Biochemist: How does a small binder grip a site that mixes greasy side chains, charged groups and a strand's backbone? The target is a nuclear transport factor 2 family protein from Nocardioidaceae.

Target: MYAYARGTDRCQADLVRDAYHPDAWDDHGNFSGGREHVVETIMSRGATAPVSMHHLGNVLIELLGDTAHVETYFVAHQVLERDGRSFTRMRAGRYLDLFERRDGRWRIAHRRVVDDWSRLDEVVATAPSVTDDCARSTRGTDDPSFALSDFTHVFRPTTPHPQESP

Starting minibinder: DRVKEIARDVIDIMGLENVVGFRQYHNEGTNSATLILLDEDGNVILVVDVKLEEPIDEDVPFRYLDDDD

A model of the two together, with the target as the first chain:
């Protein structure tokens, strides 16, 4: 769950891919497909959106032997650019997941995303001085989180990425 | 043991790292249990209710994940 959210927000293809079994299906509503299609779609969107941040909340887990039903609440915030104008988008929803244990590993076998509500607001002004000196997030490995050696064992990509910089 | 395996399942489902131990409370009259996952300093990483096929009818005090059973 958390690896998927970080992989999506930091454009780490292997983190997203590793959340799924090879034959998994994801019905995201605005796209659907197998594991590789999900990875490609998320990475493509990451190339064009300057900000993405997923918050995972309530998690309900039902363990049924080698399967599990998992409902995860999420709120996602993104910045979108359209026709020279900036927008913030908030999506609130739930991941309805079927997990399967295969060879001792739990991964998503099927996901359905439920959209509870969303909001799109045009950026008219930003909060000035409070954020001016803050470190800025990025969509890639130049995000400040990758420079924290104490966190590298938690957030390190599990495999080398292909050349995914601009 | 059963609760240790449940904890390992939850850690893998959630994709958690740095979990060294767990604690568990039973929820009387239900098929759910409250699982608490902890790091090496005793900080709580996750508190989650897990619904199970068979109920757990007693609490499990703190245990390390890598103990010999």
């Amino acid at each position: 769950m958390y690896a998927y959210a970080r992989g999506t927000d930091r454009c780490q293809a292997d983190l997203v891919r590793d959340a799924y079994h090879p034959d998994a299906w994801d019905d995201h509503g605005n796209f659907s497909g197998g594991r590789e299609h999900v990875v490609e779609t998320i990475m493509s969107r990451g190339a064009t959106a300057p900000v993405s941040m997923h918050h995972l909340g309530n998690v309900l887990i039902e363990l049924l032997g080698d399967t599990a039903h998992v409902e995860t609440y999420f709120v996602a915030h993104q910045v979108l650019e359209r026709d020279g104008r900036s927008f913030t988008r908030m999506r609130a929803g739930r991941y309805l997941d079927l997990f399967e244990r295969r060879d001792g590993r739990w991964r998503i076998a099927h996901r359905r995303v439920v959209d509870d509500w969303s909001r799109l607001d045009e950026v008219v002004a930003t909060a000035p001085s409070v954020t001016d000196d803050c470190a800025r997030s990025t969509r890639g490995t130049d995000d400040p989180s990758f420079a924290l050696s104490d966190f590298t064992h938690v957030f390190r990509p599990t495999t080398p990425h292909p050349q995914e910089s601009p | 043991d059963r609760v240790k395996e449940i904890a390992r399942d939850v850690i893998d489902i959630m994709g958690l790292e740095n979990v060294v131990g767990f604690r568990q409370y039973h929820n009387e009259g239900t098929n759910s249990a409250t699982l608490i996952l902890l790091d090496e300093d005793g900080n709580v990483i996750l508190v989650v209710d897990v619904k199970l096929e068979e109920p757990i009818d007693e609490d499990v005090p703190f245990r390390y994940l890598d103990d010999d059973d």

Structural biologist: The binder lays its first helix against the target's M1, I61, F99 and W106, and pairs its third strand with target I61 and L63. All structures and binding changes here are computed, with no measurement to confirm them.

Biochemist: What about V10E with E17A? Binder V10, in the helix, rests against target I61, while loop residue E17 grazes H153 and V154.

Structural biologist: The predicted effect is strongly negative, and the variant has no reliable placement. A charge beside hydrophobic I61 is the likelier culprit.

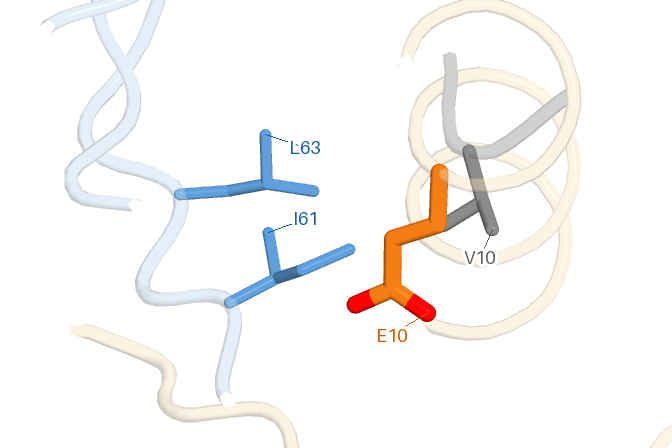
V10E near target I61 and L63, with the old side chain gray, the new one orange and target residues blue. Throughout, dashed lines are the polar contacts of just the one model drawn; the discussion ignores those that don't recur across predictions.

Biochemist: Next come D9E, I13K, M14P and L52V. Binder D9 bonds with target R101 and W106, I13 meets F99 and W106, M14 meets M1, Y2 and V59, and L52 touches L63.

Structural biologist: The modelled interaction gets far weaker, leaving the pose uncertain. Lysine brings charge among aromatic rings and proline lacks a backbone NH, so either could be responsible.

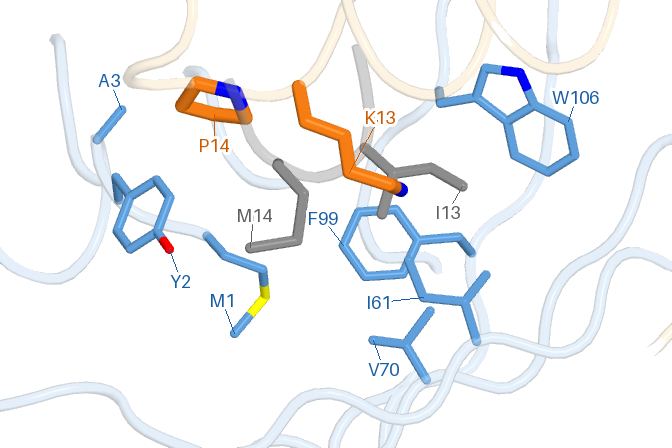
I13K and M14P, overlaid on the earlier pose, near target M1, Y2, F99 and W106.

Biochemist: And E17W with D49N? Binder E17 skims target H153 and V154, and strand residue D49 skims I61.

Structural biologist: The pair is predicted to weaken binding. W17 leans on V154, while N49 brushes V59, L60 and I61. Those contacts don't explain the loss.

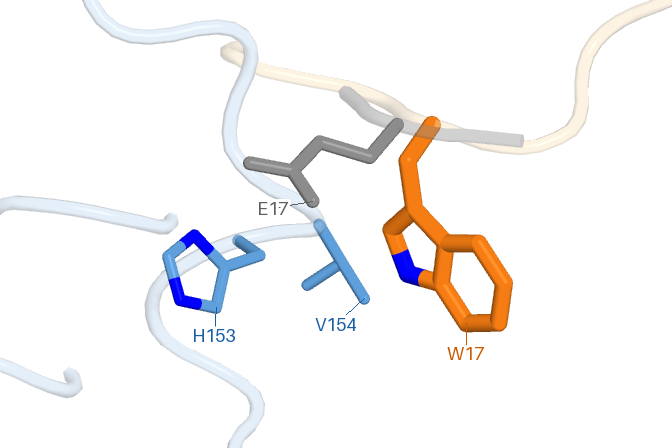
E17W near target H153 and V154.

Biochemist: Consider D9P, D49Y, K51Q and E53H. Binder D9 and K51 form salt bridges with target R101 and E62, D49 grazes I61, and E53 hydrogen-bonds to G65's backbone.

Structural biologist: The predicted effect is heavily negative. Y49 reaches L60 and Q51 keeps the strand pairing, but those salt bridges vanish, as do the hydrogen bonds to W106 and G65. Proline may also distort the helix.

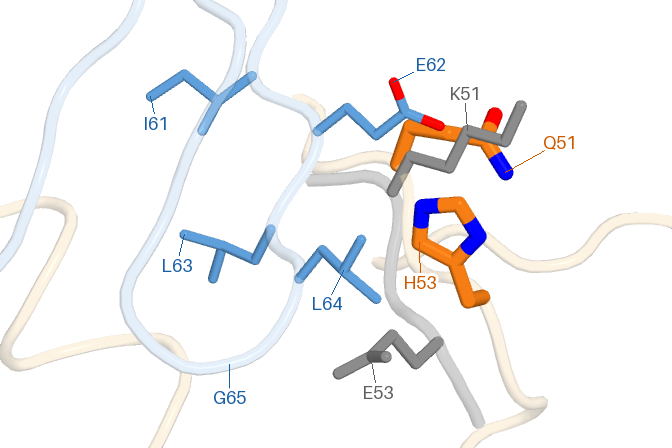
K51Q and E53H beside target I61 through G65.

Biochemist: What of E5Q and V47T? Neither binder position, in helix and strand respectively, holds a lasting contact.

Structural biologist: They are predicted to strengthen binding, and both enter the working design. Q5 just reaches target R101, T47 stays clear, and binder V48 now meets V59. The strand may sit better, though the cause is unclear.

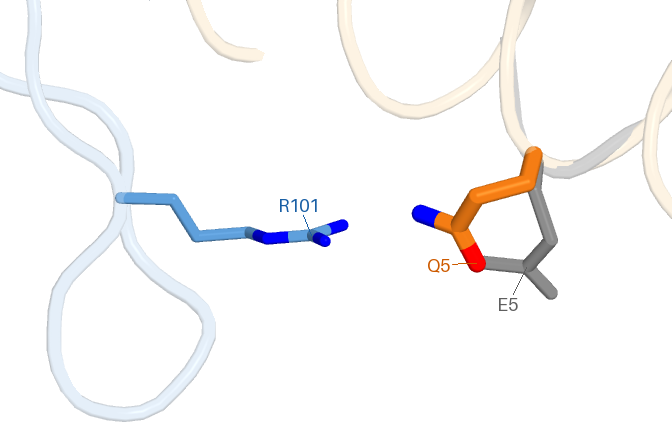
E5Q near target R101.

Biochemist: Then D9E, D49N, K51R and L52P? Binder D9 engages target L63, R101 and W106, D49 brushes I61, K51 meets E62, and L52 lies against L63.

Structural biologist: The modelled interaction gets much weaker. N49 gains a backbone bond with I61 and R51 preserves the pairing. However, E9 loses L63 and the W106 hydrogen bond, and P52 scarcely reaches L63. Those losses may outweigh the gains.

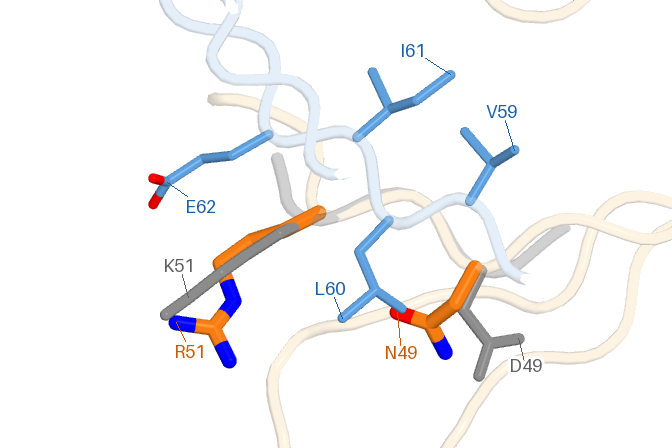
K51R and D49N along target V59 through E62.

Biochemist: How about D12S, D49K, K51I and L52I? Binder D12 bonds with target R107 and W106's backbone; the others contact I61, E62 and L63.

Structural biologist: The predicted effect is negative. K49 and I51 pair with the target strand and touch L60, but I52 has little hold on L63. S12 loses the salt bridge and hydrogen bond, plausibly because serine is short and uncharged.

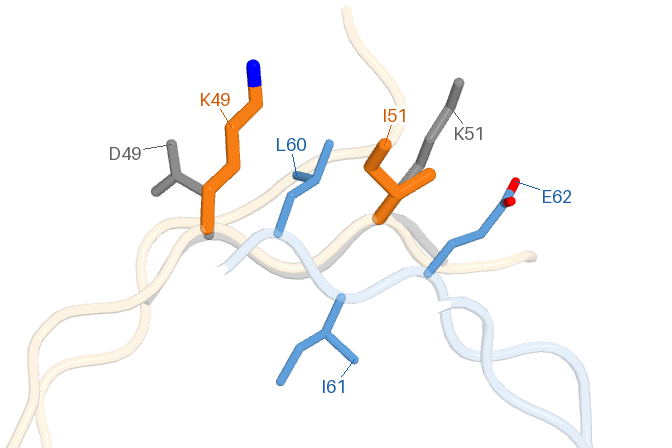
K51I and D49K beside target L60, I61 and E62.

Biochemist: Take G15S, L16V, V48A and V50L. In the binder's loop, G15 grazes target M1 and L16 touches Y2. In its strand, V48 meets V59 and I61, and V50 meets L63.

Structural biologist: The modelled interaction gets stronger, so all four join the working design. S15 hydrogen-bonds to M1's backbone and contacts Y2 and A3, while V16 retains Y2. A48 and L50 touch only lightly, yet binder I13 gains I61 and V70, and D49 pairs with V59. The new hydroxyl and a resettled strand could both contribute.

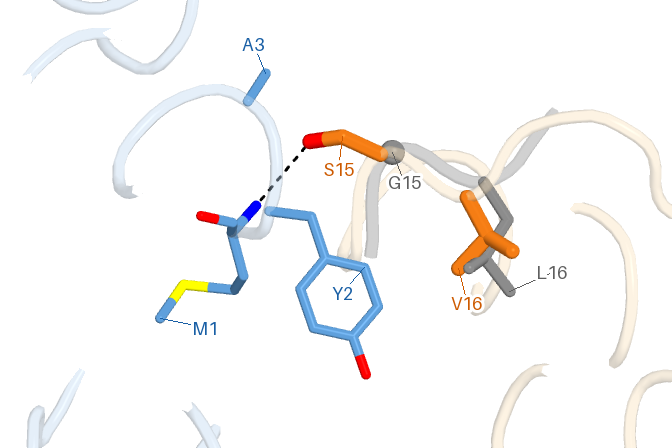
G15S and L16V beside target M1, Y2 and A3.

Biochemist: What happens with I13V and L46E? Binder I13 nestles among target I61, V70, F99 and W106, and strand residue L46 touches Y2.

Structural biologist: They are predicted to weaken binding greatly. E46 hydrogen-bonds to Y2, but V13 loses I61 and V70. Valine, one carbon shorter, probably underfills the pocket, though the new charge may also cost something.

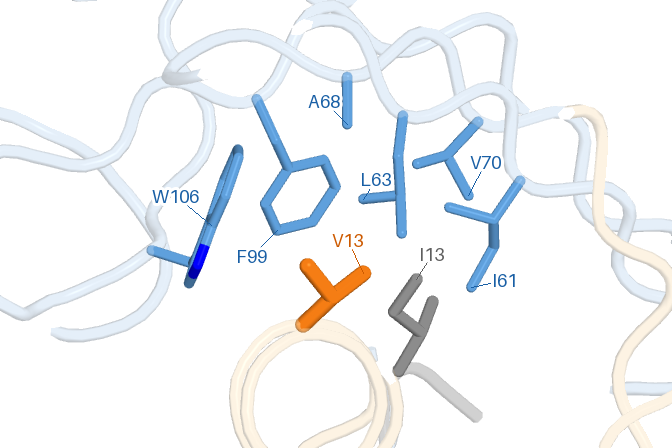
I13V amid target I61, V70, F99 and W106.

Biochemist: And I13F in that same pocket, with L50V, where binder L50 skims target L60 and I61?

Structural biologist: The predicted effect is sharply negative. V50 settles against I61, while F13 retains I61, F99 and W106 but loses V70. A flat ring may fit less well than branched isoleucine, suggesting that shape matters alongside size.

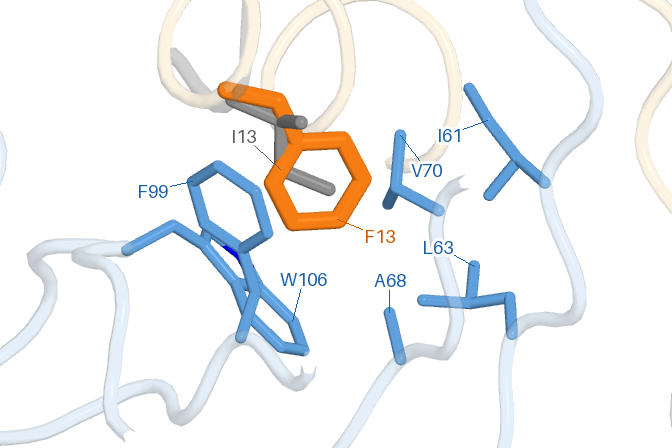
I13F amid target I61, V70, F99 and W106.

Biochemist: Now D9L, D12E, T47F and E53Y. The binder's aspartates bond with target R101, W106 and R107, T47 brushes V59, and E53 contacts L64 and G65.

Structural biologist: The modelled interaction gets far weaker, with no dependable pose. Leucine cannot make D9's polar bonds, and glutamate's extra length may misplace the charge at 12, but neither is isolated.

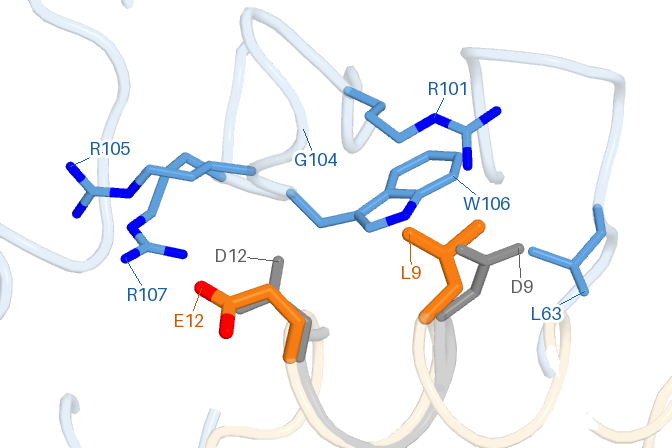
D12E and D9L, overlaid on the earlier pose, near target R101, W106 and R107.

Biochemist: What about Q5Y with I13V? Binder Q5 grazes target R101, and I13 occupies the hydrophobic pocket.

Structural biologist: This variant is predicted to weaken binding severely, and its placement is uncertain. Both variants carrying V13 fare badly, supporting the underfilling idea, although tyrosine could share the blame.

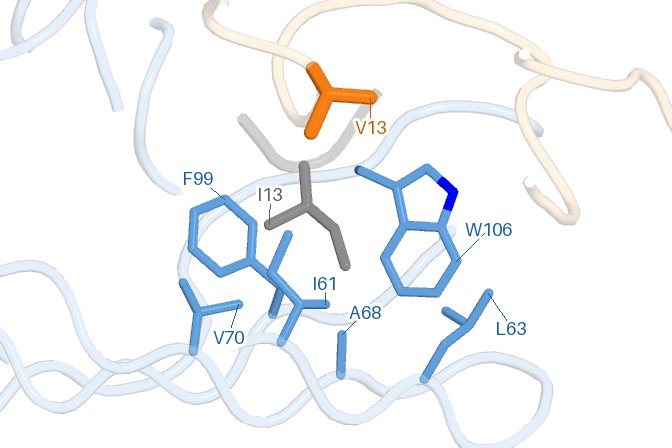
I13V with target I61, V70, F99 and W106.

Biochemist: Next are V44T, T47V, L50V and E53R. Binder V44 has no regular partner, T47 and L50 skim the target strand, and E53 bonds to G65's backbone.

Structural biologist: The predicted effect is negative. T44 and V47 stay clear, V50 touches L63, and R53 bonds to L64's backbone instead. Losing the G65 bond may matter, as may undoing two earlier mutations.

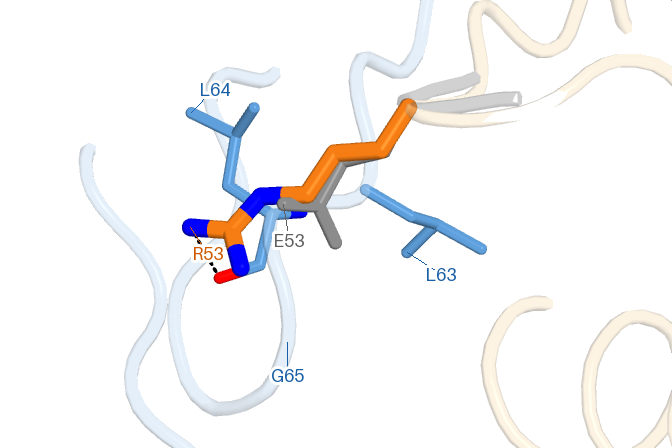
E53R beside target L63, L64 and G65.

Biochemist: And A48N with D49E? Binder A48 brushes target V59 and I61, while D49 pairs with their backbones and touches L60.

Structural biologist: The modelled interaction gets weaker. Both new residues make only glancing contact, the pairing at 49 disappears, and binder I13 loses V70. Polar asparagine beside hydrophobic side chains may unsettle the strand.

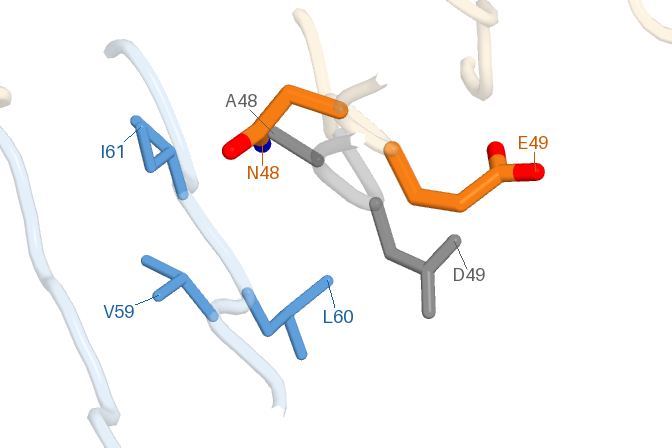
D49E and A48N along target V59, L60 and I61.

Biochemist: What of H26P and I45L, in the binder's first and third strands? Neither consistently touches the target.

Structural biologist: The predicted effect is positive, and the working design takes both. P26 remains out of contact, L45 grazes target Y2, and binder A48 sits more firmly against V59. Such small changes leave the gain largely unexplained.

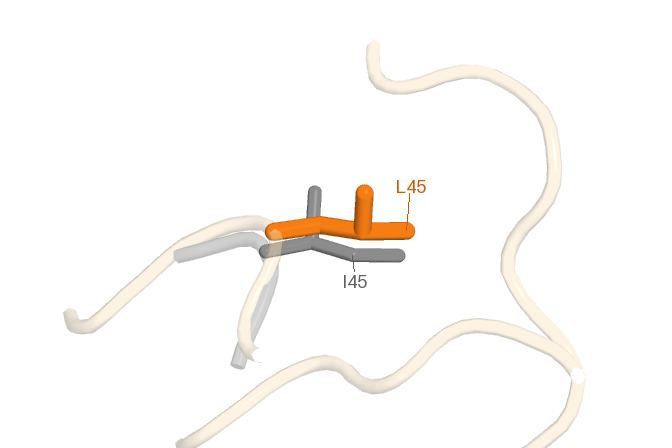
I45L, with no target residue close enough to draw.

Biochemist: How about E17M and D49Y? Binder E17 now has no steady partner, while D49 pairs with target V59 and I61 and touches L60.

Structural biologist: They are predicted to weaken binding. M17 makes no lasting contact and Y49 keeps the aspartate's partners, but binder A48 loses its hold on V59. The bulky ring perhaps nudges its neighbor.

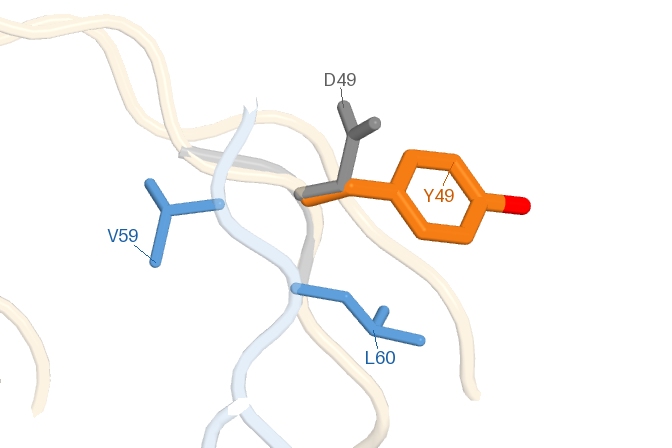
D49Y beside target V59 and L60.

Biochemist: Which design comes out best overall?

Structural biologist: The one carrying E5Q, G15S, L16V, H26P, I45L, V47T, V48A and V50L. It has a confidently modelled interface and is predicted to bind far better than the start.

Final design: DRVKQIARDVIDIMSVENVVGFRQYPNEGTNSATLILLDEDGNVLLTADLKLEEPIDEDVPFRYLDDDD

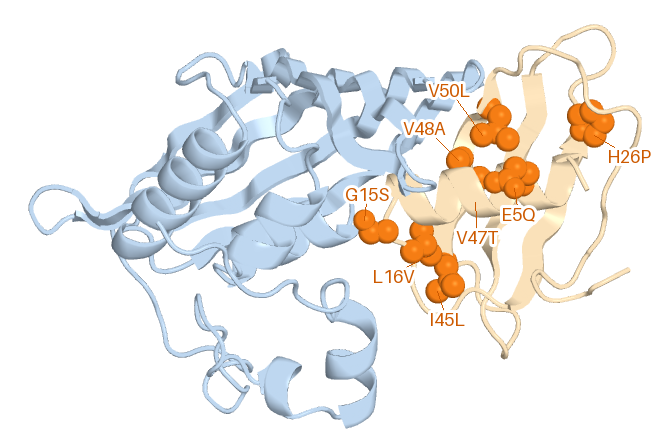
The final complex, with the target pale blue, the binder pale orange and mutated side chains as orange spheres.

Biochemist: So what does this target want from a binder?

Structural biologist: The predictions favor a hydrophobic helix face, with binder I13 filling the pocket of target I61, V70, F99 and W106, supported by I6, V10 and M14. At its rim, they favor short acidic residues, D9 and D12, bonding to target W106 and, for D12, R107. Binder S15 offers a hydroxyl to M1's backbone, while nonpolar V16 and L46 cover Y2.

Along the target strand, they favor backbone pairing through binder D49 and K51, a small nonpolar residue at 48, leucine at 52 against L63, and E53 bonding to G65. They disfavor charge or proline on the helix's hydrophobic face, resizing I13, and giving up the rim's polar bonds. Since these mutations come in groups, each preference remains an inference.